# Changing a minibinder against a PAS domain-containing protein from Oceanibaculum

Target sequence: MEDDGYIPHEDVELDTEVRLESPRLILLHDLWRGKCRDGHLPARRDFDPPEMKEVLGAIFLTEYVPELDDFRYTLIGTEIVKWVGVDNTGRLVGELFGEHGRSFYRLVRTSGKPARIHGTVHWRDKRHVRFELLALPLADDGVTVDRIMGATIYWLESFA

Starting minibinder: MVKIKYGDKGGYELSEEDLKIIEKVLEDHKDVEVIVYKDFVVLEFLDPNPKLSEKLKKFLKENAIGAFKTKNAGKKGILFMVKLKKKR

Predicted complex (target, then binder):
Amino acid sequence: MEDDGYIPHEDVELDTEVRLESPRLILLHDLWRGKCRDGHLPARRDFDPPEMKEVLGAIFLTEYVPELDDFRYTLIGTEIVKWVGVDNTGRLVGELFGEHGRSFYRLVRTSGKPARIHGTVHWRDKRHVRFELLALPLADDGVTVDRIMGATIYWLESFA
Amino acid sequence: MVKIKYGDKGGYELSEEDLKIIEKVLEDHKDVEVIVYKDFVVLEFLDPNPKLSEKLKKFLKENAIGAFKTKNAGKKGILFMVKLKKKR
């Protein structure tokens, strides 16, 4: 059954106040904020692997694809691949997560502000897999968002 | 009364026609914030289950590109992303 664009996913919550719970995401968010200078967004080149080592395996990176108004994964950390079960580097957000996923990334790109989304994923039928995702806008010119960097933390919760 | 804000990036303005559409479909709703961006408009309710008028439901069905449950300042809500200027 096809979802209407005005019906939200029941088990997912958008948080534009970015009230992060995962310490690794807080670290990444603080790093990103520290690189925002004079009202300009950081570029991808402003981030080096050593300073991100605590969160590196959970990192993902996308590039904006203007002709599709969509985002392509250019880097997916090994921790994400372990949880998802497949390496989706090179794939489009819209292809993987549908219109709602694409629209979340469009919100981040167009607003130029970080966002948090969290909730439950369903591809693990025996248990709900929970996640917390931070999305961060990047701009090579400091203004026009051309990439979204982020990280996703996953964990299992038992239904009691 | 509808509060209309414009996003921090760049000066985007709704056309008078689109503004009229937004005000009309929201005329029966008092706790909604409207945020205008370059390519879409955000409608945010501080009620996770707002009682949507029939005209607003129709408008959303035709124009919404995303809908998200939200929690801001401890209050649950719902956010719709709407793309205007669709020709159908």

All structures here are predictions, and every statement about binding is inferred from them, not measured.

## 1. What do I65Y and A67L do to the starting design?

They make it a much poorer predicted binder. Both positions lie on the binder's third strand, where I65 makes a backbone hydrogen bond to target S103, while A67 packs against target Y6 and P8 and makes a backbone hydrogen bond to target H100. Larger side chains may crowd this close fit, though the variant has no reliable pose to show it. The starting design remains the template for further changes.

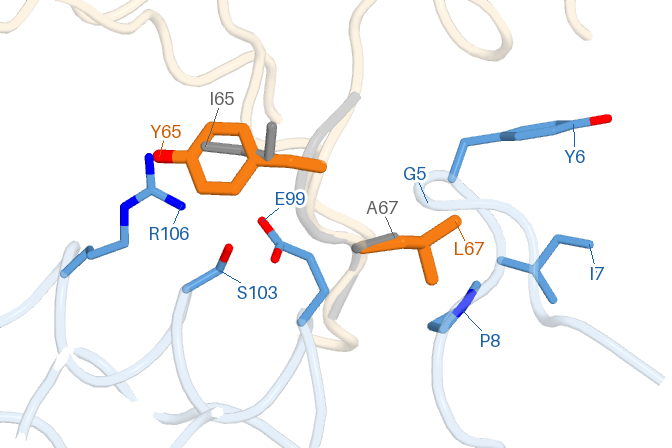
I65Y and A67L laid onto the starting pose near target Y6, P8 and S103, with old side chains gray, new ones orange and target residues blue. These views use one predicted model apiece and draw its polar contacts as dashes; a bond that most other predictions lack is treated as absent in the text.

## 2. How does the template respond to G66A and F80W?

The result is a better predicted binder, and both changes carry forward. On the third strand, G66 only grazes target S103, whereas alanine's methyl group packs against target H100. On the fourth, F80 hardly reaches target Y6, but tryptophan packs against it and hydrogen-bonds to its backbone, something phenylalanine's ring cannot do. Together these gains seem to outweigh the loss of binder A64's contact with target Y6 and of the contacts binder I65 and F68 make with target S103.

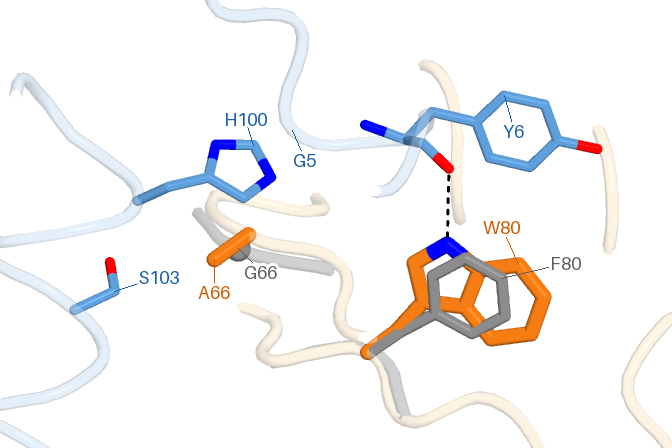
G66A and F80W beside target G5, Y6, H100 and S103.

## 3. What happens with K69R and N72D?

This variant is a far poorer predicted binder and is set aside. In the template's third strand, K69 packs against target P8 and E10, forms a salt bridge with E10 and pairs backbones with target L14. Binder N72 rests against target E17. Arginine keeps the positive charge in a bulkier form, while aspartate would put a negative charge beside E17. Either could be responsible, as no dependable pose emerges.

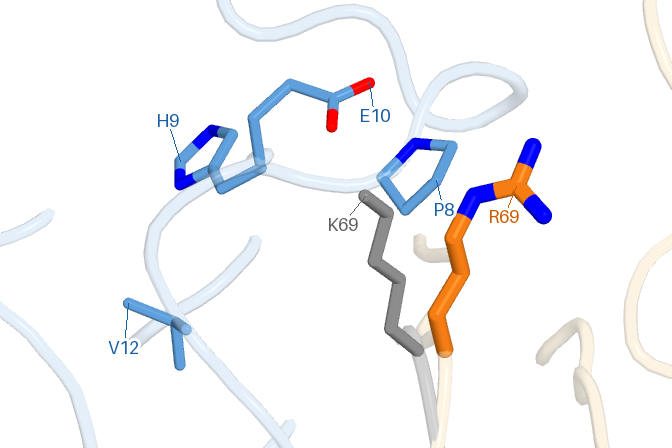
K69R laid onto the template's pose near target P8, H9, E10 and V12.

## 4. Where do T70K and K71I lead?

They lead to a much poorer predicted binder, so the template stays. On the third strand, T70 packs against target L14 and K71 against target E13, but neither replacement holds a steady contact. Binder A67 also loses target Y6 and I7, and binder N72 loses target E17. Putting a charge beside the leucine and a hydrophobic group beside the glutamate plausibly mismatches both.

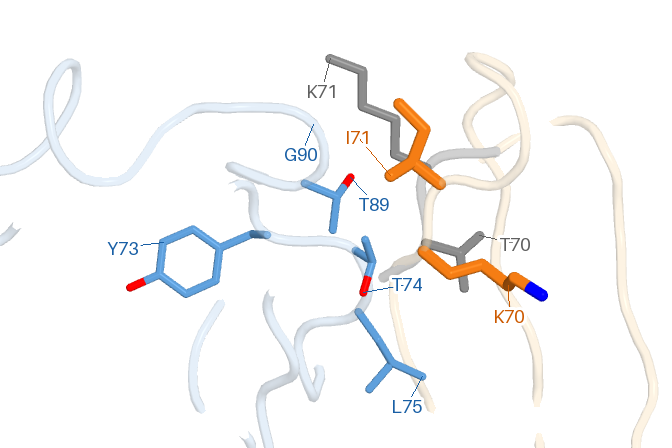
T70K and K71I near target Y73, T74, L75, T89 and G90, with the old binder laid onto the new pose.

## 5. What about K57H and L60A?

A far poorer predicted binder results, and neither change is kept. Both residues sit in the binder's second helix, where L60 packs against target Y6 and K57 just brushes it. Alanine would remove much of the hydrophobic surface that meets this tyrosine. That is only an inference, since histidine arrives with it and the binder cannot be placed with confidence.

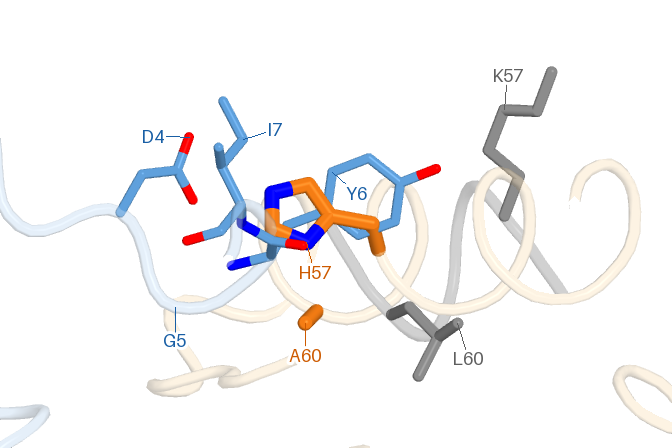
K57H and L60A laid onto the template's pose near target D4, G5, Y6 and I7.

## 6. How does the pairing of K57L and K69M fare?

It is a much poorer predicted binder than the template and is dropped. No trustworthy pose appears. Binder K57 has only a glancing contact with target Y6 to lose. At position 69, methionine resembles lysine in shape but lacks the charge for a salt bridge with target E10, a possible but unproven cause.

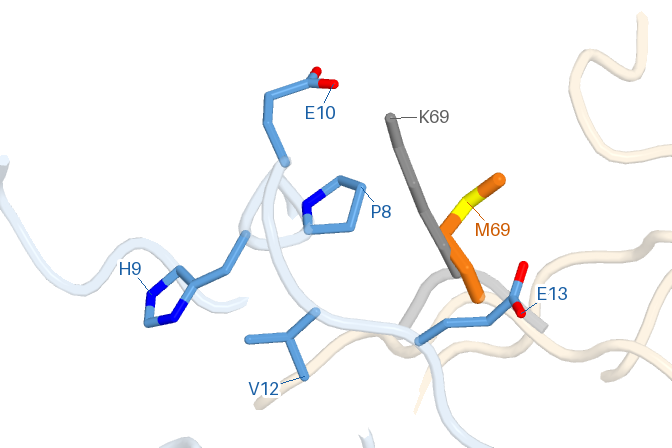
K69M laid onto the template's pose near target P8, E10 and E13.

## 7. What follows from V42S and A64G?

The variant is a far poorer predicted binder, leaving the template in place. V42, on the binder's second strand, hardly meets target L107, and A64, in a loop, only skims target G5 and Y6. Such slight contacts do not explain why the variant lacks a reliable pose. A polar serine and a flexible glycine might unsettle the binder's own fold.

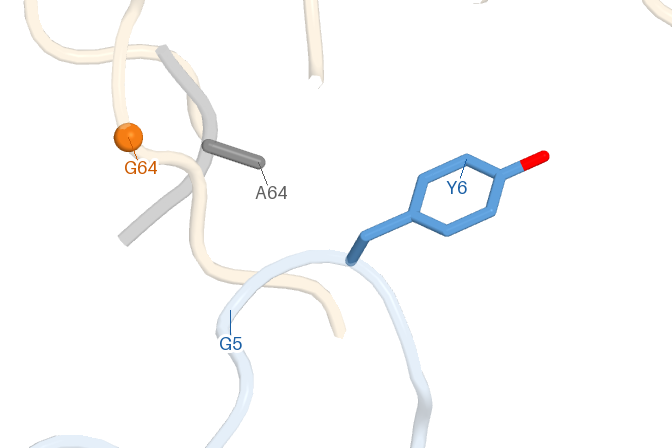
A64G laid onto the template's pose beside target G5 and Y6.

## 8. What is the effect of L52P and N72D?

They give a poorer predicted binder and are not retained. Binder L52 packs against target Y6 from a loop, and proline makes no steady contact there. Where binder N72 packs against target E17, aspartate brings like charges together, which probably costs something. Binder K69 and K71 gain hydrogen bonds to the target backbone at E10 and L14, respectively, but binder A67 loses its packing on target Y6.

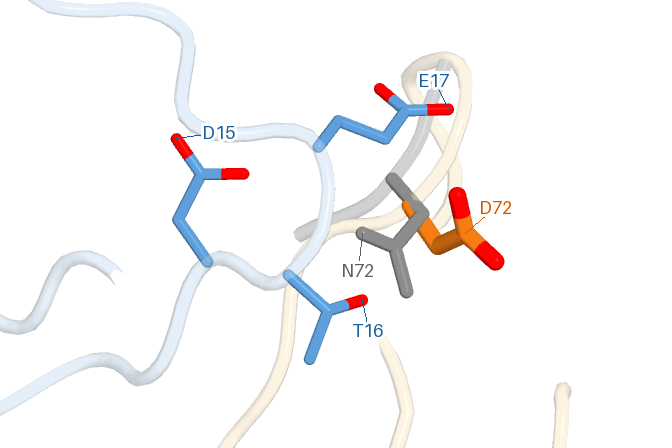
N72D beside target D15, T16 and E17.

## 9. How do K9F and N72K compare with the template?

Together they make a better predicted binder, which becomes the new template. Binder K9, in a loop, has no steady target contact by this stage, while phenylalanine packs against target S111, G112 and V143. This uncharged patch seems to suit a hydrophobic side chain. Binder K72 packs against target E17 as asparagine does, and its positive charge may help, although no salt bridge is seen. Neither change can be credited alone.

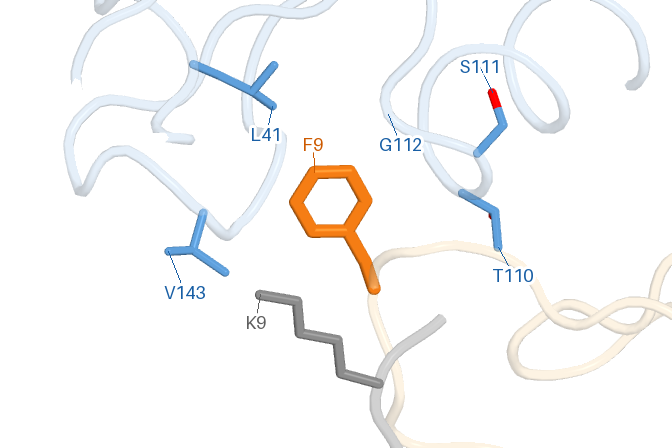
K9F near target S111, G112 and V143, with the old binder laid onto the new pose.

## 10. What comes of F9L and I65V?

Out comes a better predicted binder, and both changes join the template. Binder L9 still packs against target S111 and G112, but no longer against V143. Binder V65, like the isoleucine, only skims target G5, E99 and S103, and it loses a faint contact with R106. Elsewhere, binder K83 gains a salt bridge with target D69. That may contribute, but the changed residues' own contacts do not account for the improvement.

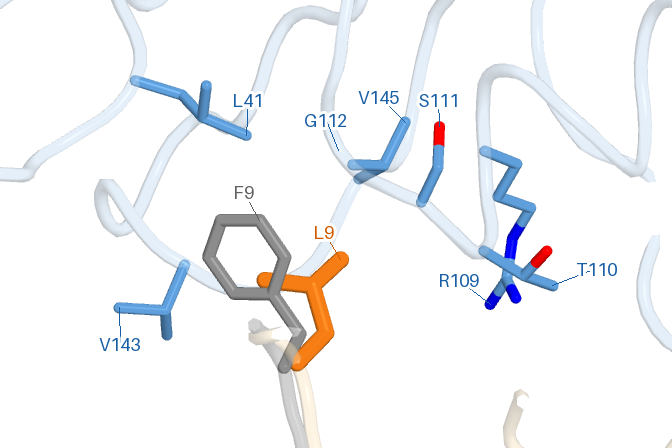
F9L near target T110, S111, G112 and V143.

## 11. What do L9H and K61I do?

With these, the design is a much poorer predicted binder, and both are discarded. Leucine's packing against target S111 and G112 gives way to histidine's light touches on target T110, S111, G112 and V143. In the binder's second helix, position 61 packs against target Y6 as either lysine or isoleucine. The visible loss is thus at position 9, where a polar ring may fit less well than leucine or phenylalanine, though K61I could also matter.

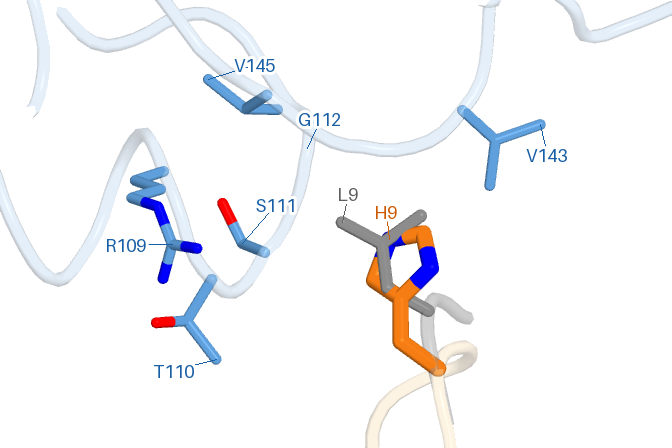
L9H near target T110, S111, G112 and V143.

## 12. How does the design fare with K69Y and M81V?

It becomes a poorer predicted binder, so the template is unchanged. Binder Y69 keeps the packing on target P8 and the backbone bond to target L14, but loses the packing and salt bridge with target E10. On the fourth strand, M81 reaches target S103 and L107, whereas the shorter valine makes no steady contact. Binder L79 also loses target L14. Lost charge pairing and lost reach may both count.

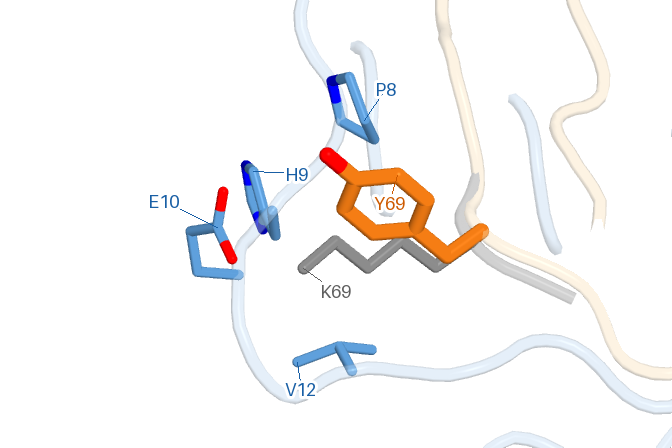
K69Y beside target P8, H9, E10 and V12.

## 13. What happens when A67V is paired with K71Q?

The pair yields a far poorer predicted binder and goes no further. Binder V67 keeps alanine's packing against target Y6, I7 and P8 and its backbone bond to target H100, but loses the backbone pairing with target G5. A branched side chain may hold the chains apart. Binder Q71, like the lysine, only brushes target E13, L14, D15 and E17. Binder K76 gains a salt bridge with target E13, evidently not enough to compensate.

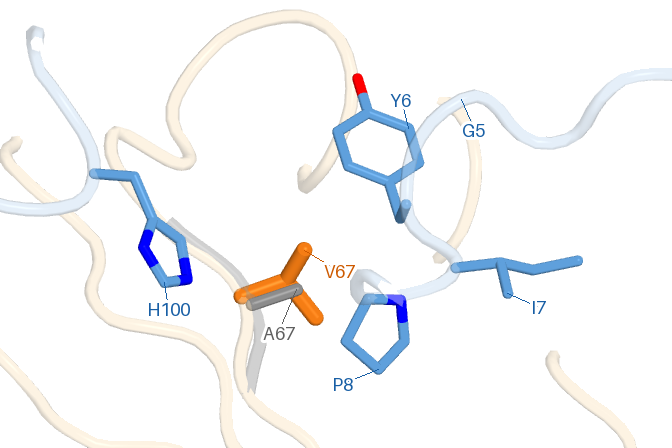
A67V among target G5, Y6, I7, P8 and H100.

## 14. What is the outcome of D8P and A67G?

This is a much poorer predicted binder, and the template stands. Binder D8 forms a salt bridge from its loop to target K113, which proline trades for packing on target S111. Neighboring L9 loses target S111 and G112. Binder G67 keeps its backbone bonds to target G5 and H100 but, with no methyl group, stops packing against Y6, I7 and P8. Binder K69 loses target P8 too. Either change could explain the decline.

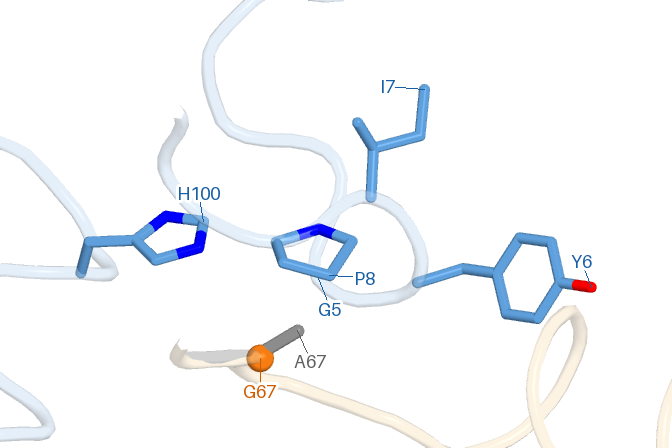
A67G among target G5, Y6, I7, P8 and H100.

## 15. How do A67Y and K69L turn out?

They produce a far poorer predicted binder and are left behind. Binder Y67 keeps its contacts with target Y6 and H100 but loses G5, I7 and P8, suggesting that the ring is too large here. Binder L69 retains target P8 and L14 but gives up E10 and its salt bridge. Binder F68 regains target S103, while binder K61, I78 and L79 lose target Y6, P8 and L14, respectively.

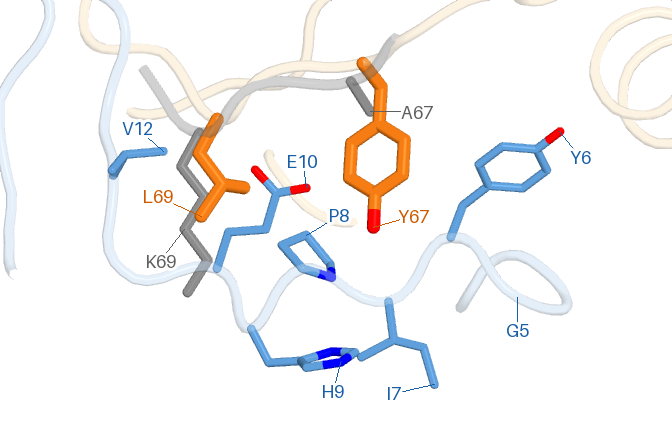
A67Y and K69L near target G5, Y6, I7, P8 and E10.

## What does this target want from a binder?

The best design is variant 10, which differs from the start by K9L, I65V, G66A, N72K and F80W. It is a far better predicted binder than the starting design, with a confidently modelled interface.

Final sequence: MVKIKYGDLGGYELSEEDLKIIEKVLEDHKDVEVIVYKDFVVLEFLDPNPKLSEKLKKFLKENAVAAFKTKKAGKKGILWMVKLKKKR

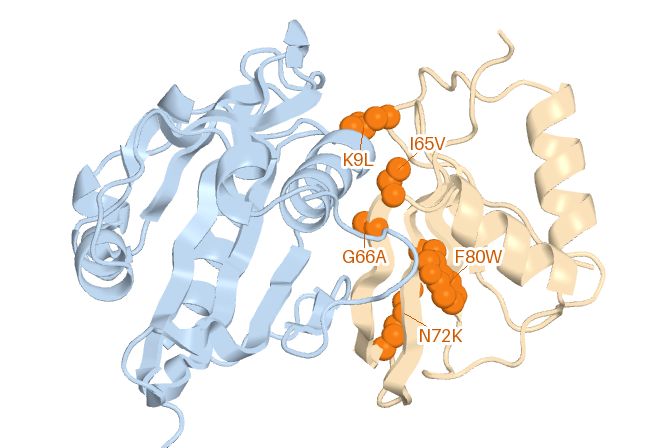
The final complex, with the target pale blue, the binder pale orange and side chains that differ from the start as orange spheres.

The predictions favor a binder strand that lies closely along the target, with backbone bonds to target G5, L14 and H100. On that strand, alanine suits positions 66 and 67, F68 packs against target L14, H100, F104 and I117, and K69 pairs with target E10. Every variant that replaces A67 or K69 fares worse, even with arginine at 69, although each carries a second change.

Around the strand, the models favor packing against target Y6 from binder K57, L60, K61 and W80, with the tryptophan adding a hydrogen bond. Binder Y37, F40 and M81 supply large side chains for the target helix around L107. A hydrophobic residue at binder position 9 suits target S111 and G112. Binder D8 and K83 offer opposite charges to target K113 and D69, and lysine at 72 sits well beside target E17.

The predictions argue against anything larger or smaller than alanine at binder position 67, replacing K69, an acid at 72, histidine at 9, and shorter side chains at 60 or 81. Because changes always come in pairs, these are likely preferences, not isolated effects.